# Designing a nanobody against a LytTr family regulator

The target is a LytTr family transcriptional regulator from Lactobacillales, possibly a single domain of it.

Target sequence: MEILPVKTAVRTELLRVSDLILVDVDGTSLILETTNGRLNTTDRLYKFREHLANPDFVQVSKHALININHLKSLENSFSGNMLAMLTNDVTTNVSRRYLSDLEKALGL

Starting nanobody (116 residues): EVQLVESGGGLVQAGGSLRLFCAASGFTSSSRIDAWLRQAPGKRREWVALIFAGDGTSYADSVKDRFTISRDNAKNTVSLQMNSLKPEDTAIYFCARREPGRPPLWGQGTQVTVSS

Predicted structure:
């Protein structure tokens, strides 16, 4: 079981990595969507990804990293991007530039 | 070592149906992701159908409403029901599997030929 400490504004939370659904950039901070709710931390997406170092997490846009174990469906969108539907009704766009990385991680 | 083996391929008339099976040896997780891909002569391999952890599915537009992916975790199998087959569905079909924390695995493929 992998545990990730996450520094929030009020305390350090211990996050089980399997509970992490989406990491999304919000200005100078990251929004972490988890099975137990949302956490915010001040960090850069690339640094967070390096510390996480987990092959189940795939960057799907300039601003978002998803846990493919929480992926429920992929749907086409108007702009040629795809929409990733995740656990707890969380969604995020998969931009065209990143689609091949997601496909490779899925074995496609 | 986990190994994936496809079966159920063959020759079928246009408009007909086939059911492909993918059997896995060894350990499997209920949180795995399974897929079917295909490669037609002279073309790049393309994905056909996905089934995610939690049993959500996605299909390529070219097969939507004609093909159905399903899995049986007790038998450690994945299947692809292919209905209303067309000559353009002719290809080698591969199953693929992604276990949590592990790289994807592929089978050797099974030939499907749809005659007009």
């Amino acid at each position: 079981m992998e545990i990730l400490p996450v520094k929030t504004a009020v305390r350090t939370e211990l996050l089980r990595v399997s509970d992490l659904i989406l990491v999304d950039v919000d200005g100078t901070s990251l929004i972490l969507e988890t099975t137990n709710g949302r956490l915010n931390t001040t960090d850069r997406l690339y640094k967070f990804r390096e510390h996480l170092a987990n092959p189940d997490f795939v960057q799907v846009s300039k601003h978002a990293l998803i846990n493919i174990n929480h992926l429920k469906s992929l749907e086409n969108s108007f702009s040629g991007n795809m929409l990733a539907m995740l656990t707890n009704d969380v969604t995020t766009n998969v931009s065209r530039r990143y689609l091949s990385d997601l496909e490779k991680a899925l074995g496609l | 070592e986990v190994q994936l083996v496809e079966s159920g391929g063959g020759l079928v008339q246009a408009g007909g149906s086939l059911r492909l099976f993918c059997a896995a040896s060894g350990f499997t997780s209920s949180s795995r992701i399974d897929a079917w891909l295909r490669q037609a002569p002279g073309k790049r391999r393309e994905w056909v159908a996905l089934i995610f952890a939690g049993d959500g599915t996605s299909y390529a537009d070219s097969v939507k409403d004609r093909f159905t992916i399903s899995r049986d975790n007790a038998k450690n199998t994945v299947s692809l029901q292919m209905n209303s087959l067309k000559p353009e569905d002719t290809a080698i079909y591969f199953c693929a599997r992604r276990e949590p924390g592990r790289p994807p695995l592929w089978g050797q493929g099974t030939q499907v030929t749809v005659s007009s």

Residues are numbered sequentially along each chain, not by an antibody scheme. The site on the target spans helical residues (Ile68 to His70, Glu103 to Leu106), strand residues (Lys72 to Leu74, Thr87) and loops (Pro55, Asp56, Leu71, Gly107, Leu108).

At the start, the nanobody's CDR2 lies against the strand, its CDR3 reaches the target's Asp56, and its framework residues Leu37, Trp47 and Trp106 meet the target's C-terminus.

Every binding verdict comes from a predicted interface, so structures and outcomes alike are computed, not measured. Each mutant is compared with the parent sequence, the best design up to that point.

## L50V, A53R and R98Y

The predicted affinity of this mutant comes out far behind the parent's. In the parent, the binder's Leu50 rests on the target's Leu108, and Ala53 grazes Asn69 and Leu71. The binder's Arg98 forms a salt bridge with the target's Asp56, hydrogen-bonds to the Pro55 backbone and lies against Ile68. Tyrosine cannot supply that charge, but the mutant has no reliable pose and the three effects cannot be separated.

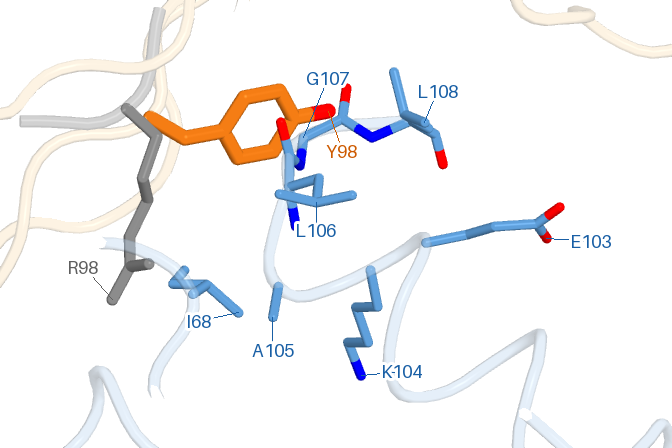
R98Y laid onto the parent's pose near Ile68 and Glu103 to Leu108, with the old side chain gray, the new one orange and target residues blue. These views use one predicted model apiece and draw its polar contacts as dashes; the text counts only contacts that most of the models share.

## S31T, S58M and P100Q

Predicted engagement of the target wanes sharply with these substitutions. The parent's Ser31 brushes the target's Asn69, its Pro100 rests on that same residue, and its Ser58 hydrogen-bonds to the target's Leu74 backbone. Methionine lacks serine's hydroxyl, though without a dependable model the cause remains open.

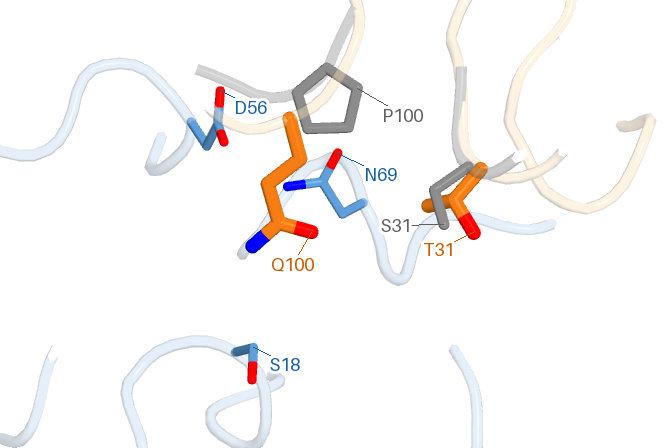
P100Q and S31T with the target's Ser18, Asp56 and Asn69.

## P100I

P100I gives a large predicted loss of affinity. The binder's Pro100, in CDR3, sits against the target's Asn69, and the mutant cannot be placed with confidence. A branched, nonpolar side chain may suit this polar spot poorly, or the loop may change shape.

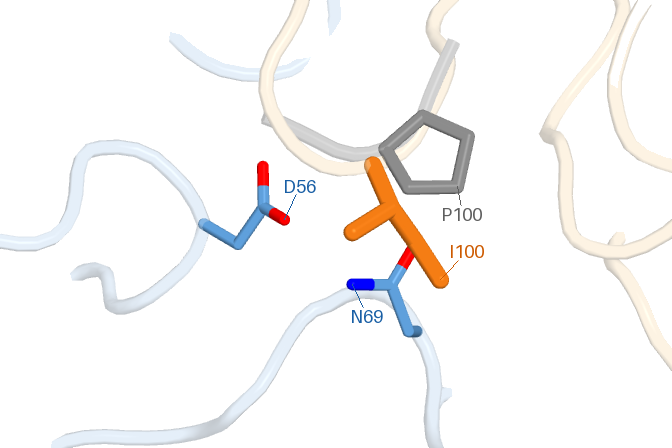
P100I with the target's Asp56 and Asn69.

## R98S

The modeling suggests that R98S greatly loosens binding, and no trustworthy pose emerges. Serine is too short and lacks the charge to reproduce arginine's contacts with the target's Pro55, Asp56 and Ile68. This single substitution points to the binder's Arg98 as an anchor.

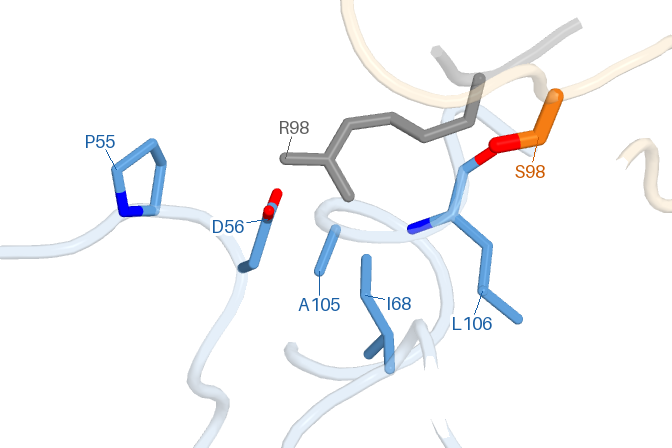
R98S with the target's Pro55, Asp56 and Ile68.

## S30D, S31D and R98K

For this mutant, the prediction is worse binding. The binder's Lys98 keeps the salt bridge to the target's Asp56 and the packing on Ile68, but loses the Pro55 backbone hydrogen bond. The binder's Ile33 also leaves the target's Leu106, and neither new CDR1 aspartate makes a lasting contact. Charge may preserve the pose while arginine's guanidinium group adds something more, although the aspartates could share the blame.

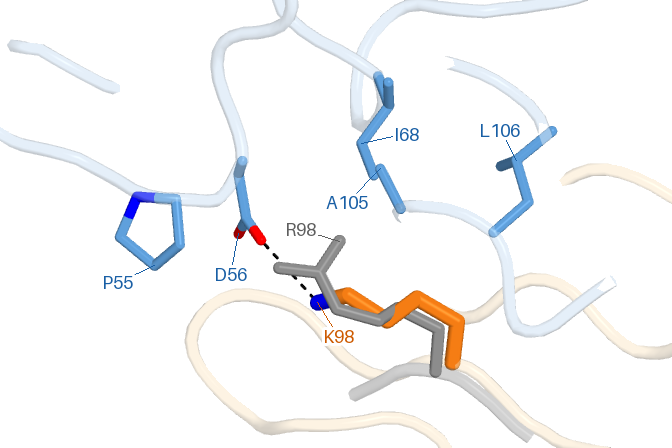
R98K with the target's Pro55, Asp56 and Ile68.

## L50V

With L50V alone, the binder's predicted hold becomes much tighter. The shorter CDR2 side chain gives up steady contact with the target's Leu108, and the binder's Pro100 eases off Asn69. In exchange, the binder's Trp47 hydrogen-bonds to the target's Glu103, and its Phe52 reaches Leu106. Trimming the side chain perhaps lets neighboring residues settle closer. This mutant becomes the parent sequence.

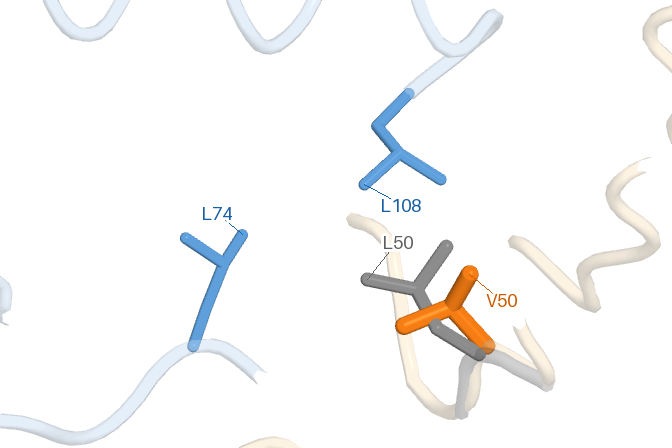
L50V with the target's Leu74 and Leu108.

## F52L

The predicted affinity of F52L falls far behind the new parent's. The binder's Phe52 covers the target's Leu71, Lys72, Ser73, Leu74 and Leu106. Leucine keeps all but Leu74, and the binder's Pro100 returns to Asn69. So modest a change in contacts hardly explains the drop, but a broad, flat ring may fit this surface better than an aliphatic branch.

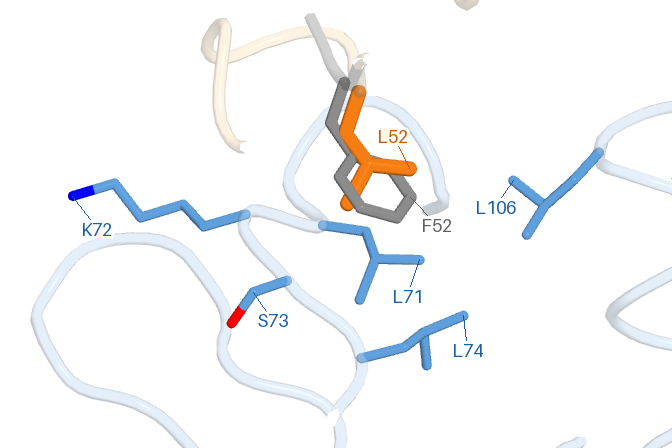
F52L with the target's Leu71 to Leu74 and Leu106.

## F52V, T57D and S58Y

Modeled engagement weakens greatly with these CDR2 substitutions, leaving no credible pose. Valine is much smaller than the ring it replaces, aspartate adds charge where Thr57 skims the target's Lys72 and Ser73, and tyrosine adds bulk at Ser58's hydrogen bond to Leu74. Losing the ring is a plausible cause, though it is not isolated here.

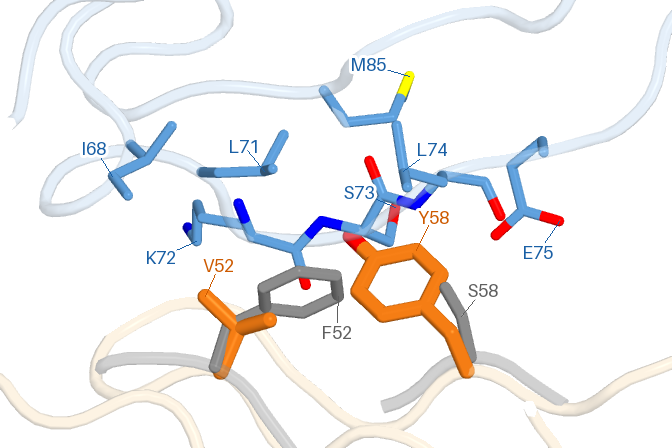
F52V and S58Y laid onto the parent's pose near the target's Leu71 to Glu75.

## G56W, S58M and P100Y

These substitutions bring a large loss in predicted affinity. The parent's Gly56 just touches the target's Lys72, its Ser58 bonds to Leu74, and its Pro100 grazes Asp56 and Asn69. All three replacements are larger, so crowding is possible, but the pose is too uncertain to show it.

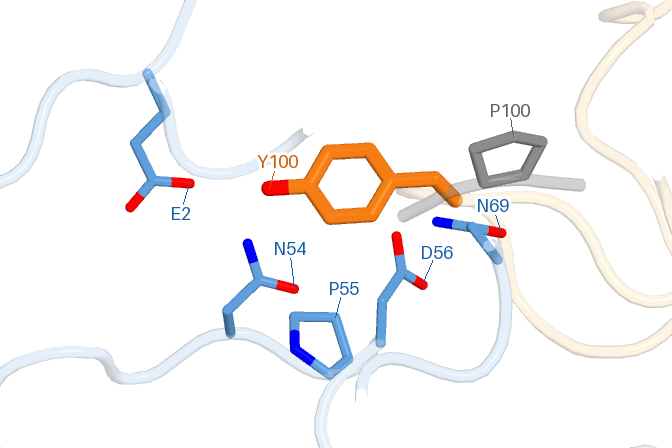
P100Y laid onto the parent's pose near the target's Pro55, Asp56 and Asn69.

## I33M and G56Q

The modeled complex suggests that this pair loosens binding considerably. In CDR1, Met33 keeps the target's Leu106 but trades Ile68 for Leu108, while the binder's Gln56 settles on Lys72. The binder's Pro100 and Pro104 gain contacts with Asn69 and Leu106, respectively. However, its Trp47 and Asp61 lose hydrogen bonds to the target's Glu103 and Asn76, and its Phe52 leaves Leu106. The new packing apparently fails to offset these losses.

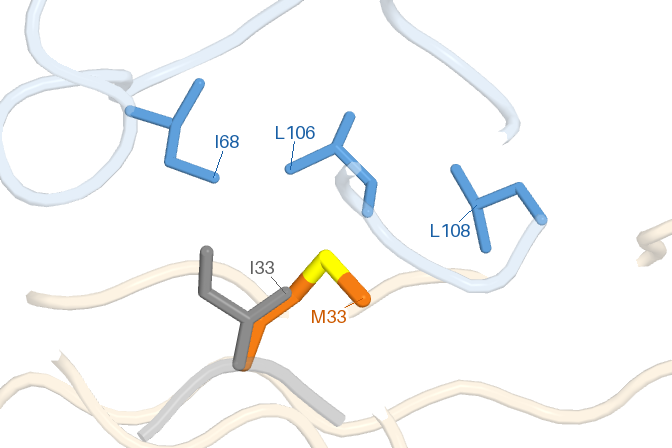
I33M with the target's Ile68, Leu106 and Leu108.

## F52P and T57V

The computed verdict on this pair is far worse binding, with no settled pose. Proline removes the binder's ring from the target's Leu71 to Leu74 stretch and constrains the CDR2 backbone. Valine replaces a threonine that has only marginal contacts, so position 52 is the likelier culprit.

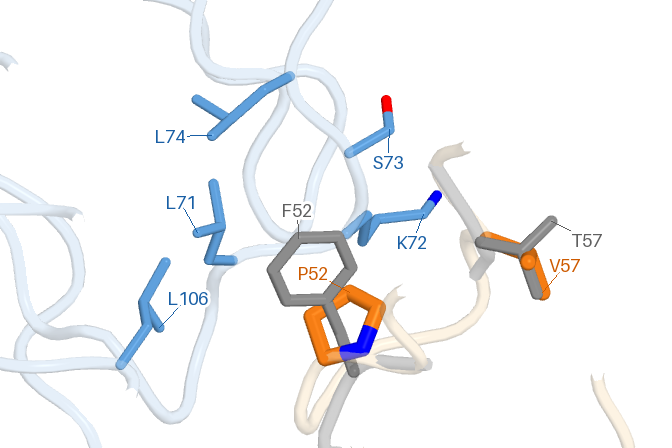
F52P and T57V with the target's Leu71 to Leu74 and Leu106.

## S31V, F52L and P100G

With these substitutions, the predicted hold is much looser and the pose unreliable. F52L is already costly alone. The binder's Ser31 and Pro100 only skim the target's Asn69, with Pro100 also near Asp56, and replacing them brings no rescue.

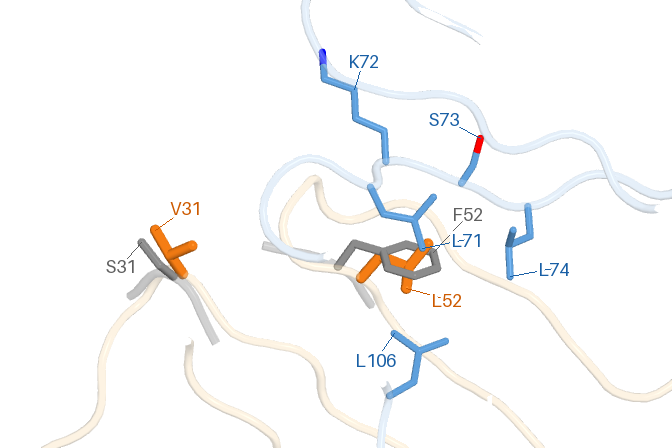
F52L and S31V with the target's Leu71 to Leu74 and Leu106.

## S58D, A96P and G101I

This mutant's predicted affinity trails the parent's by a wide margin, and its placement is uncertain. Aspartate cannot ordinarily donate a hydrogen bond as the binder's Ser58 can at the target's Leu74. In CDR3, Ala96 lies lightly against the target's Gly107, and the Gly101 backbone bonds to Asp56. Proline and isoleucine both restrict the backbone and could distort this loop.

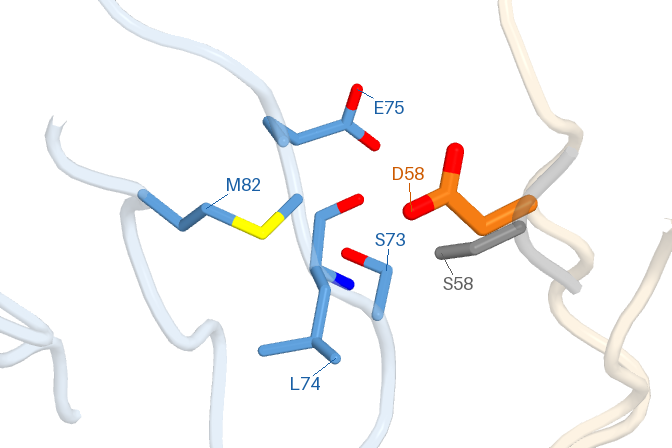
S58D laid onto the parent's pose near the target's Ser73, Leu74 and Glu75.

## G54Q, G56N and P100S

Predicted engagement of the target intensifies with these substitutions. Where Gly54 makes no steady contact, the binder's Gln54 hydrogen-bonds to the target's Asn69 backbone and lies against His70, Lys72 and Thr87. The binder's Asn56 rests on Lys72, and its Ser100 turns glancing contacts with the target's Asp56 and Asn69 into hydrogen bonds.

Meanwhile the binder's Ile33, Trp47 and Phe52 lose contacts with Leu106, Glu103 and Leu74, respectively. Polar side chains meeting a polar patch seem to outweigh this, though no single substitution can be credited. All three pass into the parent sequence.

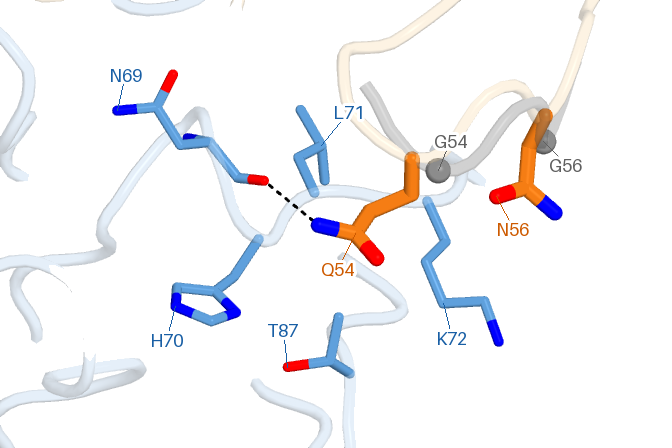
G54Q and G56N with the target's Asn69 to Lys72 and Thr87.

## R98L

R98L produces a large predicted loss of affinity and no convincing pose. In this parent, Arg98 bonds to the target's Ala105 backbone in addition to its contacts with Pro55, Asp56 and Ile68. Leucine might pack against Ile68, but it can replace none of the polar interactions.

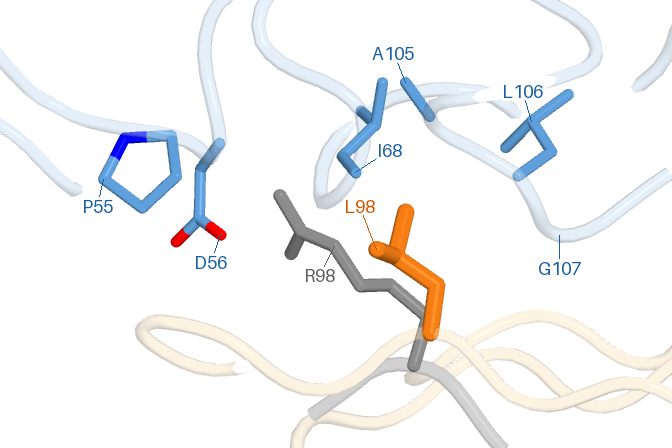
R98L with the target's Pro55, Asp56, Ile68 and Ala105.

## F52D

The modeling indicates that F52D loosens binding severely, leaving the pose unresolved. The binder's ring now covers the target's Leu71, Lys72 and Ser73. An aspartate might seem a good partner for Lys72, but this position appears to need a broad packing surface more than a charge.

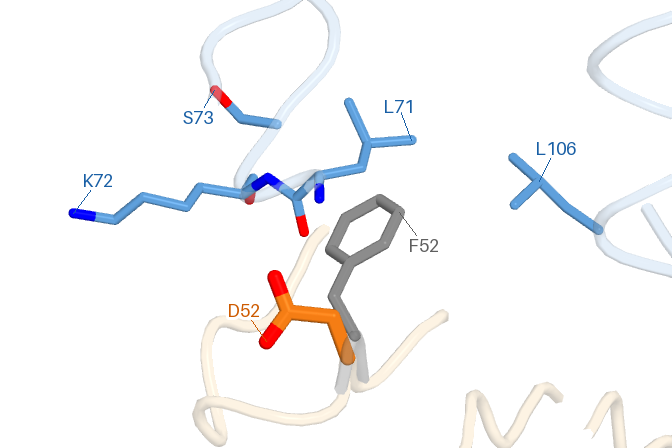
F52D laid onto the parent's pose near the target's Leu71, Lys72 and Ser73.

## S58A, G101E and P104L

The prediction for this mutant is far worse binding, without a reliable pose. By now the binder's Ser58 only brushes the target's Ser73, so the CDR3 substitutions are more suspect. Glutamate brings a like charge near the target's Asp56, to which the Gly101 backbone bonds, and leucine replaces the proline resting on Gly107.

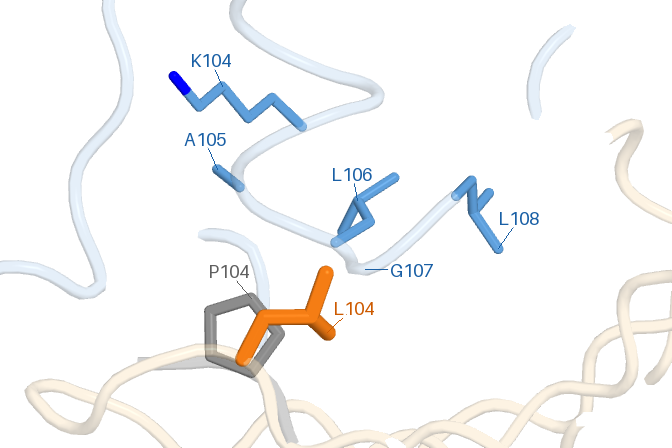
P104L laid onto the parent's pose near the target's Lys104 to Leu108.

## R32P and S58L

With this pair, the binder's predicted hold is tighter. Neither arginine nor proline at CDR1 position 32 touches the target steadily, and the binder's Leu58 only grazes Ser73 and Leu74. The neighboring Ile33, however, regains the target's Leu106. Proline may steady CDR1, but the contacts explain little and neither substitution is isolated. Both join the parent sequence.

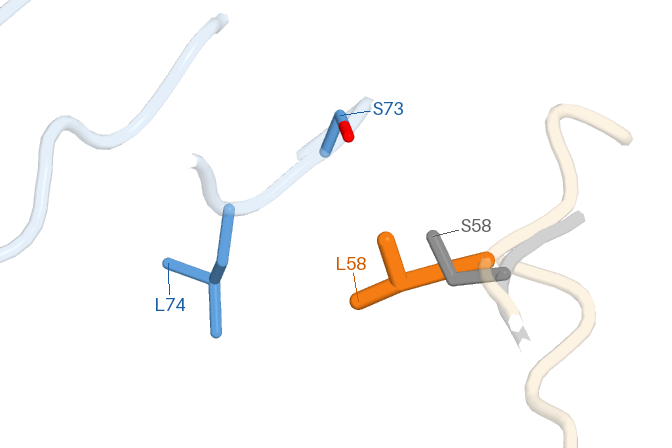
S58L with the target's Ser73 and Leu74.

## F52K and R98H

The predicted affinity of this mutant comes out far behind, and no firm pose is found. Lysine replaces the binder's ring with a positive charge beside the target's Lys72. Histidine, shorter than arginine and mostly neutral, is unlikely to keep the salt bridge to Asp56. Either could account for the loss.

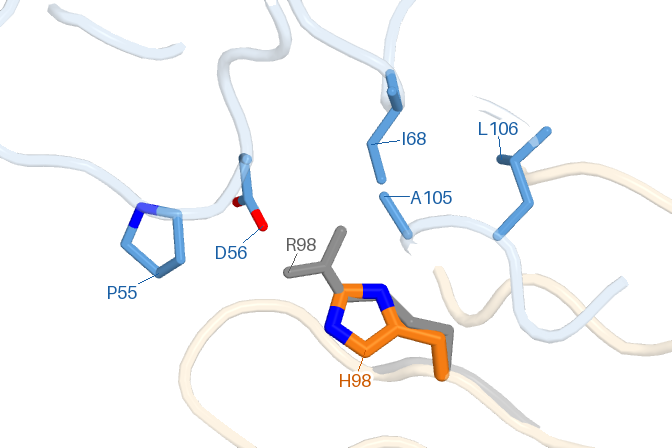
R98H laid onto the parent's pose near the target's Pro55, Asp56 and Ile68.

## What the target asks of a binder

The best design carries R32P, L50V, G54Q, G56N, S58L and P100S. It has a confidently modeled interface and is predicted to bind far better than the start.

Final sequence: EVQLVESGGGLVQAGGSLRLFCAASGFTSSSPIDAWLRQAPGKRREWVAVIFAQDNTLYADSVKDRFTISRDNAKNTVSLQMNSLKPEDTAIYFCARRESGRPPLWGQGTQVTVSS

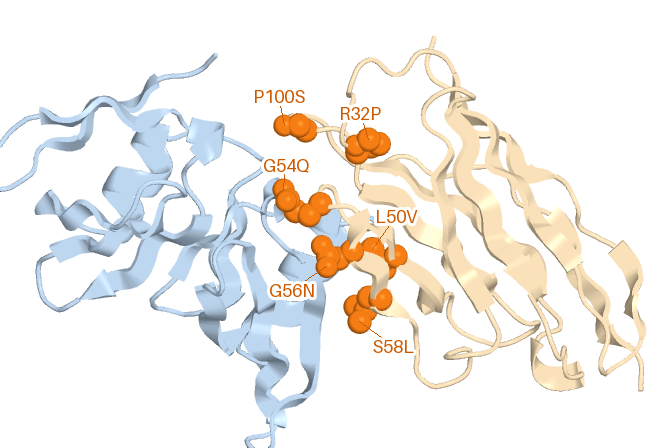
The final complex, with the target pale blue, the binder pale orange and the side chains that differ from the start as orange spheres.

The predictions favor two anchors on the binder. Arg98 offers a long, positive, hydrogen-bonding side chain to the target's Pro55, Asp56 and Ile68, and Phe52 lays an aromatic ring across Leu71 to Ser73. Every mutant that replaces either fares worse.

Around them, the predictions favor hydrophobic contacts with the target's C-terminal region: Ile33 on Ile68 and Leu106, Pro104 and Trp106 on Gly107, and Leu37, Trp47 and Val50 on Leu108. The compact valine, which does touch Leu108 in the final model, is the only substitution shown to help alone.

The target's polar patch, from Asp56 and Asn69 to Lys72 and Thr87, appears to suit the binder's Gln54, Asn56 and Ser100 as a group, with the Gly101 backbone also bonding to Asp56. Pro32 and Leu58 are favored as a pair. The predictions argue against giving up either anchor or placing isoleucine at position 100 and, less directly, against bulkier residues at positions 100 and 101 in general.